# Sequence changes in a minibinder against an Acidobacteriota protein

The target was the peptidase C-terminal archaeal/bacterial domain-containing protein from an Acidobacteriota bacterium.

Target sequence: MRRLTLPLAGLLCALGAAACGSSLLSQIPTAPSSSPKTDTFAGQLTTNGGTSFSFTTVASGPVKATLTDVGGGVAIGFSLGTWDGTTCHLVMANDAAVAGAVLSGTASSAGTYCVRVYDPSPSTVTDAVSYSVNVEYPGPKT

Starting binder sequence: EELFEVEVELDDNLKFKFTVSPVAILRYDGYRFIFRYDPKTGTATVIVIKDGKIVAYRFKPGEKSSSDKISFKFKRKKPQ

Modelled complex:
């Protein structure tokens, strides 16, 4: 007595695999909407001074700001924030940053952000101090 | 000069990272973190200041140090 009325469970699995194949396509990540872009900023920091540099992300994604150089080995203020058109609103900061300091976070959306370098307390910077900053962020797809 | 990656997690929702020297003064969202690494003991202290309250955490590289709402982890970074 032979029933190959088959619950070809194998056949059902094959159909399920085809359907799962369609579902698996919905699980495949979409192509990235951005690519990493790096901006470089440099200048001199004066006593009680501060300078902001804005950058615009085209998508959500990682933001990494690096204080690549500071003249004279001086520890300075270094911050990452959101840009409202005139002011860099602080999100995170290091008030004793030296060369090699990094601030890493995630932009939650496309938008305009900023880095700032500053004299962290009254007269910590006694002469002009050179600096260089790199910022890596979600830029236009290339 | 020796650098450290310090990762901070607030309320399990929010992670952010700093690369710092053995002493650093960090700010995030009204928090202030004072990080100090002691090479003699191989441990770090983070002093957390928020709304006038002060809490100190002590930990080793790769170790988490945490309370109900804040956790810390740090590791040495290799020189570039």
């Amino acid at each position: 007595m032979r029933r190959l009325t088959l619950p070809l469970a194998g056949l059902l699995c094959a159909l399920g695999a085809a359907a799962c194949g369609s579902s698996l396509l919905s699980q495949i990540p979409t192509a990235p909407s951005s690519s990493p872009k790096t901006d470089t900023f440099a200048g001199q920091l004066t006593t009680n001074g501060g300078t902001s540099f804005s950058f615009t992300t085209v998508a959500s994604g990682p933001v990494k700001a690096t204080l690549t150089d500071v003249g004279g080995g001086v520890a300075i203020g270094f911050s990452l924030g959101t840009w409202d058109g005139t002011t860099c609103h602080l999100v995170m900061a290091n008030d004793a940053a030296v060369a090699g300091a990094v601030l890493s976070g995630t932009a939650s959306s496309a938008g305009t952000y900023c880095v700032r370098v500053y004299d962290p307390s009254p007269s910590t910077v006694t002469d002009a101090v050179s600096y260089s900053v790199n910022v890596e962020y979600p830029g236009p797809k290339t | 000069e020796e650098l450290f990656e310090v990762e901070v997690e607030l309320d399990d929702n929010l992670k952010f990272k700093f690369t710092v020297s053995p002493v650093a003064i960090l700010r995030y969202d009204g928090y202030r973190f004072i990080f100090r690494y002691d090479p003699k003991t191989g441990t770090a202290t983070v002093i957390v200041i928020k709304d006038g309250k002060i809490v100190a955490y002590r930990f080793k590289p790769g170790e988490k140090s945490s309370s109900d709402k804040i956790s810390f982890k740090f590791k040495r970074k290799k020189p570039q």

All structures and effects on binding were computed predictions, and none was measured.

1. The first variant swapped binder residues I to V at position 25, L to V at 26 and R to N at 27. The modeled complex suggested much looser binding than with the parent sequence. These residues of binder strand 3 had lain against target A93 to D95, with R27 forming a salt bridge to D95 and a hydrogen bond to target Y118. The variant could not be placed reliably. Short, neutral asparagine probably could not replace arginine, although all three swaps shortened side chains.

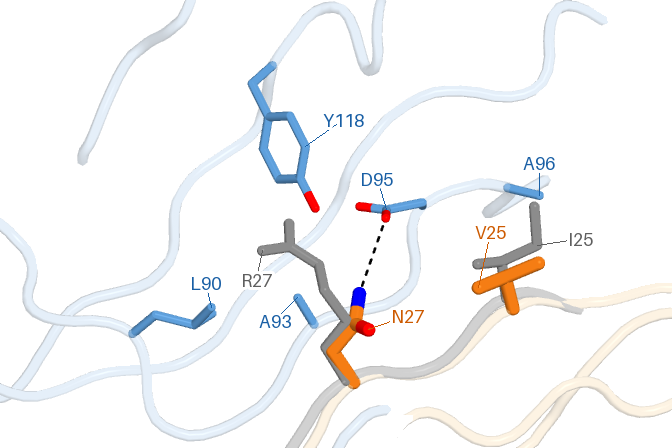
R to N at 27 and I to V at 25 near target A93, D95 and Y118, with old side chains gray, new ones orange and target residues blue. Each close-up shows one of several predicted models, with close polar atoms joined by dashes; the text follows the consensus of the predictions, so the two can differ.

2. With R to E at position 36, the predicted association seemed to hold, and the parent sequence was retained. Neither side chain made lasting contact with the target from this site in strand 4, which probably explained the tolerance of a charge reversal.

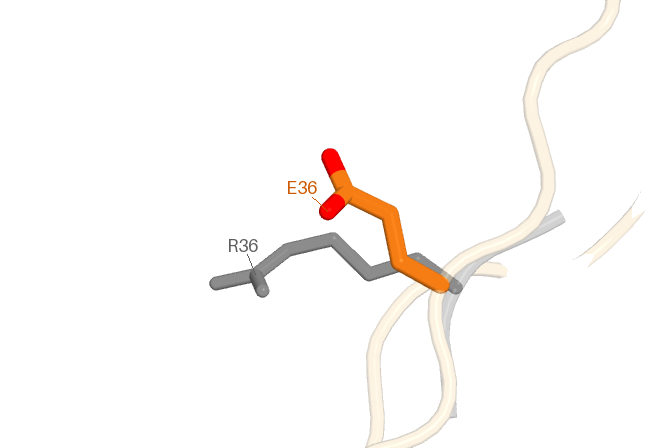
R to E at 36, with no target residue close enough to draw.

3. Swapping A to G at position 24, L to F at 26 and R to D at 27 probably impaired binding severely, according to the model. A24 had grazed target N94 and L26 had rested against it, but no dependable binding mode remained. Aspartate in place of R27 would bring a negative charge toward target D95, a plausible cause that was not separated from the other swaps.

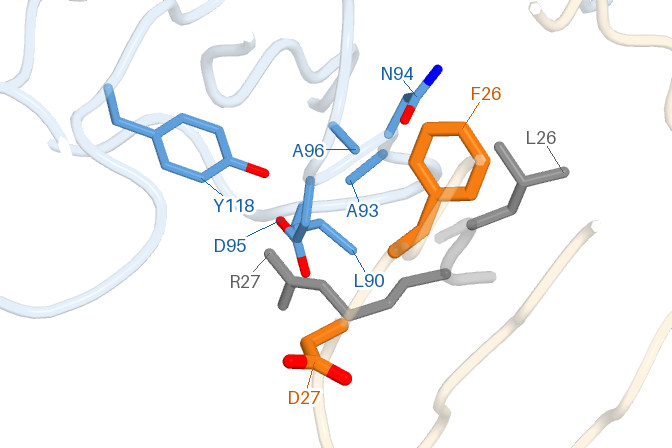
R to D at 27 and L to F at 26, overlaid on the parent pose near target N94, D95 and Y118.

4. The variant with F to I at position 16, K to G at 17 and T to S at 19 was predicted to perform worse than the parent sequence. In binder strand 2, F16 had contacted target M92, while K17 and T19 had formed backbone hydrogen bonds with target S104 and V102. The variant's placement was uncertain. Glycine and serine favor strands less than the residues they replaced and may have loosened this pairing.

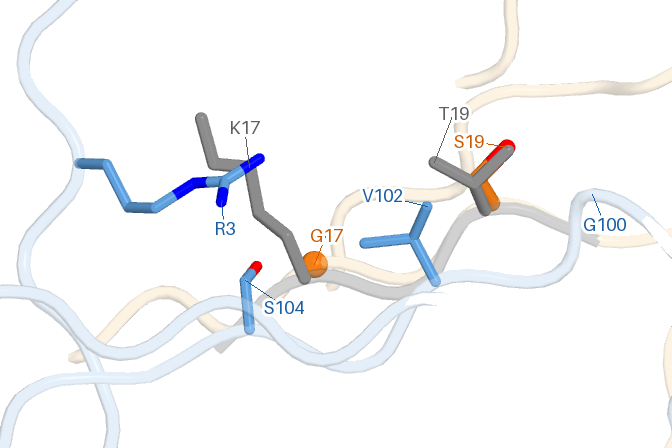
T to S at 19 and K to G at 17 near target G100, V102 and S104.

5. For A to S at position 24, R to Y at 58 and F to Y at 72, computed binding went down, and the model settled on no clear arrangement. Only A24 had reached the target, lightly touching N94, so the contacts did little to explain the loss.

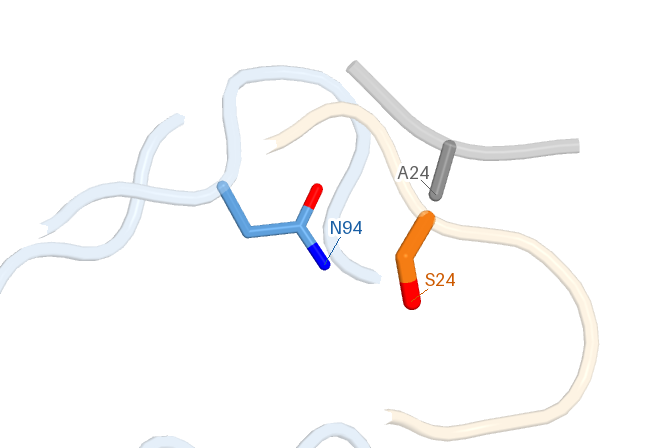
A to S at 24 beside target N94.

6. Incorporating E to Q at position 1, N to G at 13 and T to I at 19 was expected to boost affinity, and this variant became the parent sequence. Positions 1 and 13 had no consistent contacts before or after. I19 kept threonine's backbone hydrogen bond and packing with target V102. Isoleucine is also β-branched but wholly nonpolar, which may have suited that valine, though its contribution was not isolated.

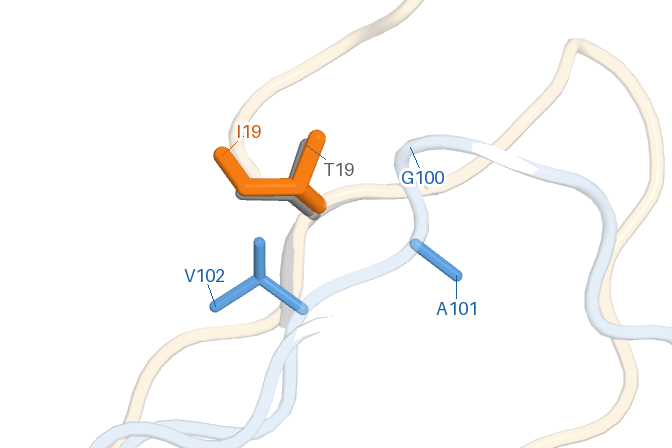
T to I at 19 near target G100, A101 and V102.

7. The modeled complex suggested that I to P at position 25 tightened binding, and the swap was carried forward. Proline preserved the packing against target D95 and A96 and the backbone hydrogen bond to D95, presumably through its carbonyl, since it has no amide hydrogen. Further along, binder R27 gained contact with target L90, and binder D29 gained a backbone hydrogen bond to target V91. The rigid ring may have set strand 3 in a shape that paired over a longer stretch.

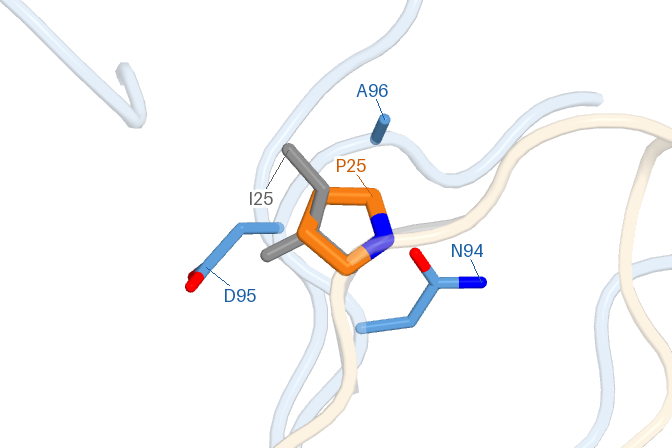
I to P at 25 near target N94, D95 and A96.

8. With L to A at position 3, the predicted association deteriorated sharply. L3, in the binder's N-terminal loop, had rested on target G100, whereas alanine lost that contact. The binder shifted, and its R27 and D29 lost their contacts with target L90 and V91. Glycine leaves its backbone exposed, and a large nonpolar residue covering it apparently helped to position the whole binder.

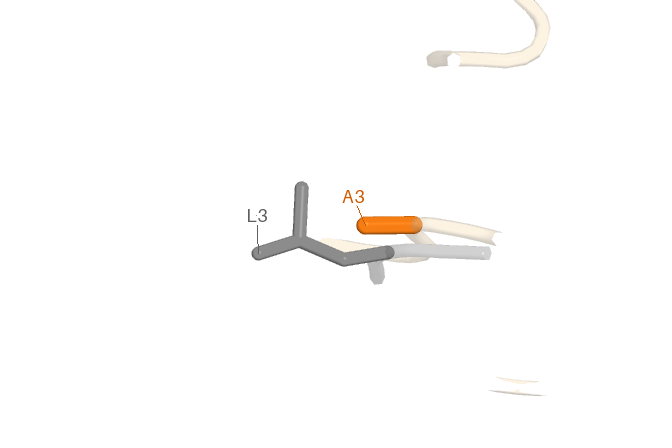
L to A at 3, with the old binder overlaid on the new pose and no target residue close enough to draw.

9. Swapping Q to W at position 1, L to D at 10 and Y to E at 31 probably impaired binding in the model. W1 packed against target V98, which Q1 had only brushed in the parent sequence, and binder F16 added contacts with target V91 and G105. These gains did not explain the decline. Positions 10 and 31 stayed off the interface, but acids replacing bulky strand residues may have disturbed the binder's fold.

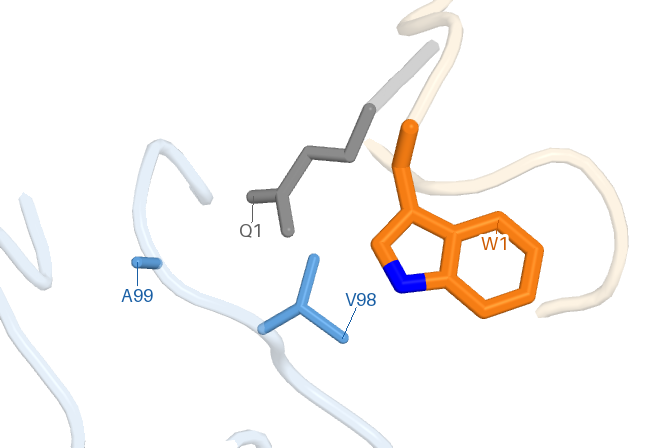
Q to W at 1 near target V98 and A99.

10. The form with F to L at position 18, A to I at 24 and R to H at 27 was predicted to perform far worse than the parent sequence and had no reliable docked position. F18 had spanned target M92 and L103, and A24 had just reached target N94. Leucine offers less nonpolar surface than phenylalanine, and histidine lacks the length and steady charge with which R27 engaged target D95 and Y118. Any of the swaps could have contributed.

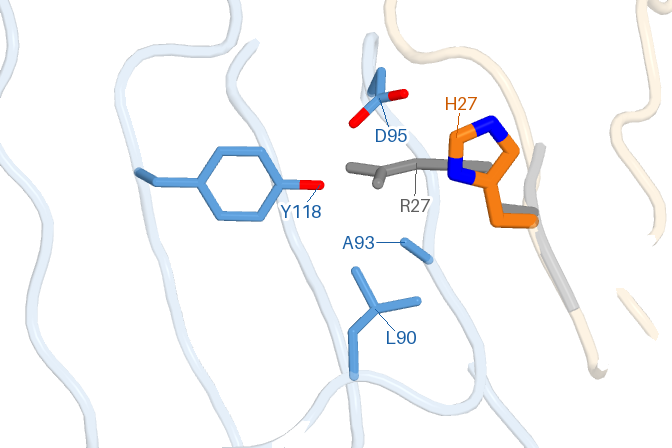
R to H at 27, overlaid on the parent pose near target L90, A93, D95 and Y118.

11. For K to E at position 17, D to E at 29 and F to L at 72, computed binding went up, and all three swaps entered the parent sequence. E17 kept the backbone hydrogen bond to target S104 but lost lysine's packing against it. E29 kept the backbone bond to target V91, and position 72 remained off the interface. No new contact accounted for the gain, although glutamate suits extended backbone better than aspartate and may have helped at 29.

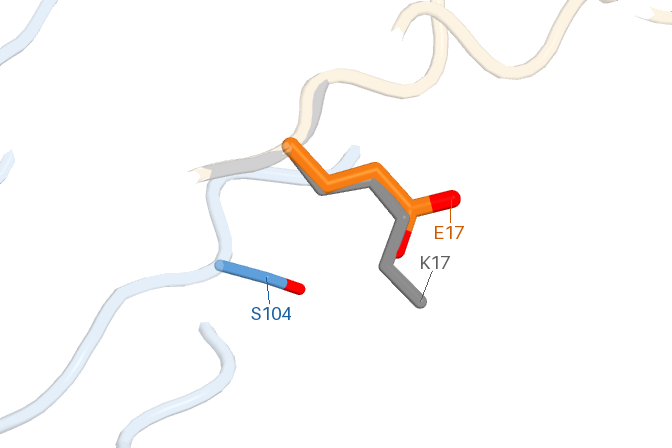
K to E at 17 beside target S104.

12. Incorporating S to V at position 21, V to G at 23 and V to I at 46 was expected to reduce affinity. V21, in a binder loop, contacted target V98 as serine had, and positions 23 and 46 made no stable contacts. Binder P25, however, lost its packing against target A96. Glycine at 23 may have made the start of strand 3 too flexible.

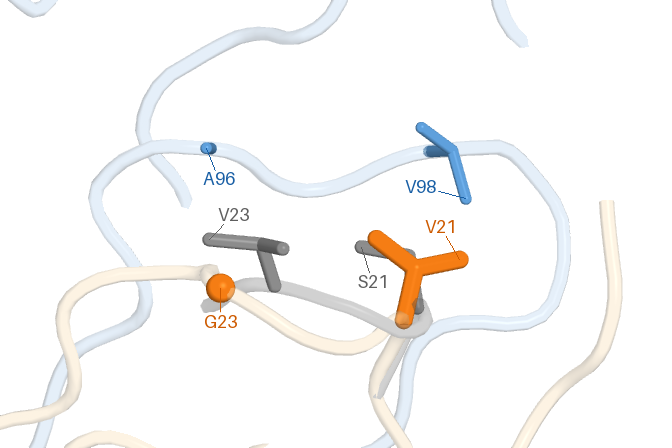
S to V at 21 and V to G at 23 near target A96 and V98.

13. The next variant combined S to V at position 21, I to V at 54 and K to D at 69. The modeled complex suggested much looser binding. V21 still met target V98 and position 54 stayed clear of the target, but the binder moved, and D69 touched target M1 where lysine had made no lasting contact. Valine at 21 had now appeared in two losses, without a variant that tested it alone.

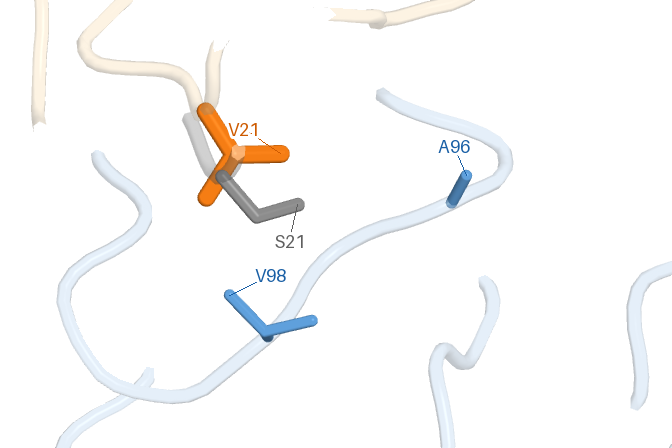
S to V at 21 near target A96 and V98.

14. With D to K at position 11, the predicted association seemed to hold, and the parent sequence stayed in place. Neither residue engaged the target from this loop, so its charge probably mattered little.

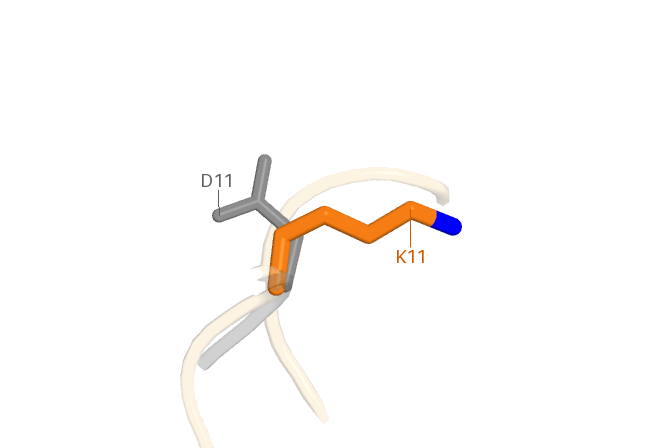
D to K at 11, with no target residue close enough to draw.

15. Swapping Q to D at position 1, F to G at 18 and L to M at 26 probably impaired binding greatly, as modeled. The original residues had contacted target V98, target M92 and L103, and target N94, respectively, and the variant found no convincing fit. Removal of the F18 ring from its two nonpolar partners was a likely cause, though not an isolated one.

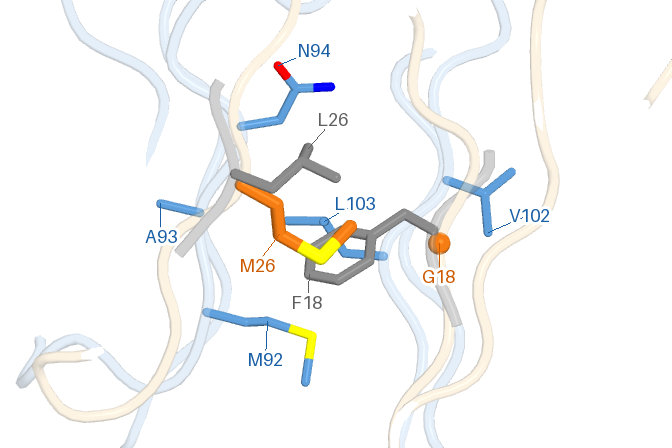
F to G at 18 and L to M at 26 near target M92, N94 and L103.

16. The form with P to E at position 25, R to K at 27 and E to Q at 29 was predicted to perform far worse than the parent sequence, and its position on the target was unresolved. All three sites had made backbone hydrogen bonds, to target D95, A93 and V91, respectively. Glutamate removed proline's constraint and would put an acid near D95. Lysine kept the charge of R27 but may have been unable to engage D95 and Y118 together.

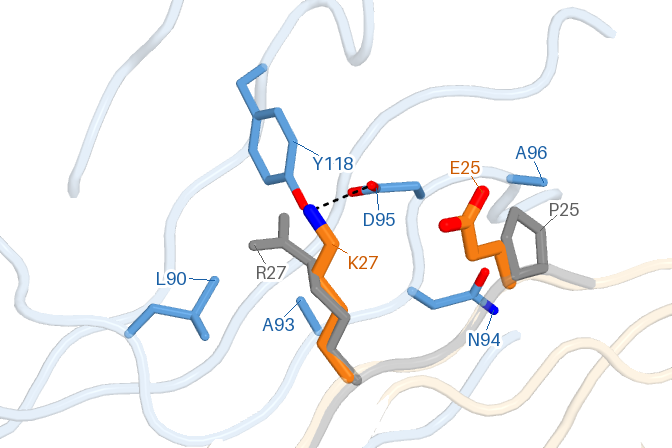
R to K at 27 and P to E at 25 near target A93, D95, A96 and Y118.

The best design was variant 11, which carried Q1, G13, E17, I19, P25, E29 and L72. It had a confidently modeled interface and was predicted to bind far better than the starting binder.

Final binder sequence: QELFEVEVELDDGLKFEFIVSPVAPLRYEGYRFIFRYDPKTGTATVIVIKDGKIVAYRFKPGEKSSSDKISLKFKRKKPQ

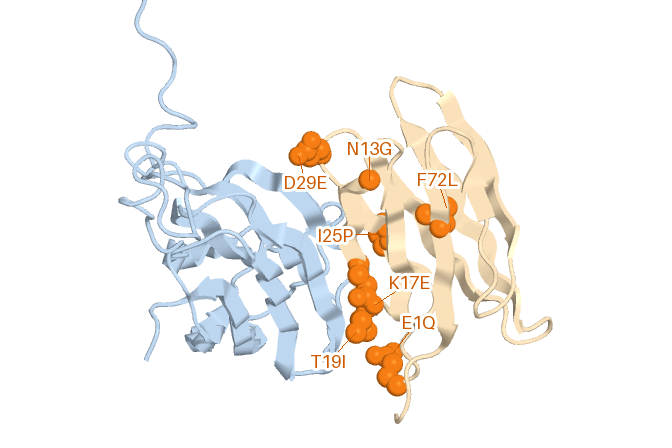
The final complex, with the target pale blue, the binder pale orange and side chains that differ from the start as orange spheres.

The predictions favored a binder that paired its backbone with two target segments: binder positions 17 and 19 with S104 and V102, and positions 25, 27 and 29 with D95, A93 and V91. Single swaps supported proline at 25 and leucine over alanine at 3, covering target G100. Evidence for the other side chains came from contacts and combined swaps. It favored arginine at 27 for target D95 and Y118, aromatic F16, F18 and Y28 around target M92, L26 against target N94, and isoleucine at 19 against target V102.

Every variant that replaced F18, L26 or R27 was predicted to bind far worse. The predictions also argued, less firmly, against changing A24, valine at 21, glycine at 17 or 23, and acids at 10 and 31. Charge reversals at 11 and 36, away from the interface, made little predicted difference.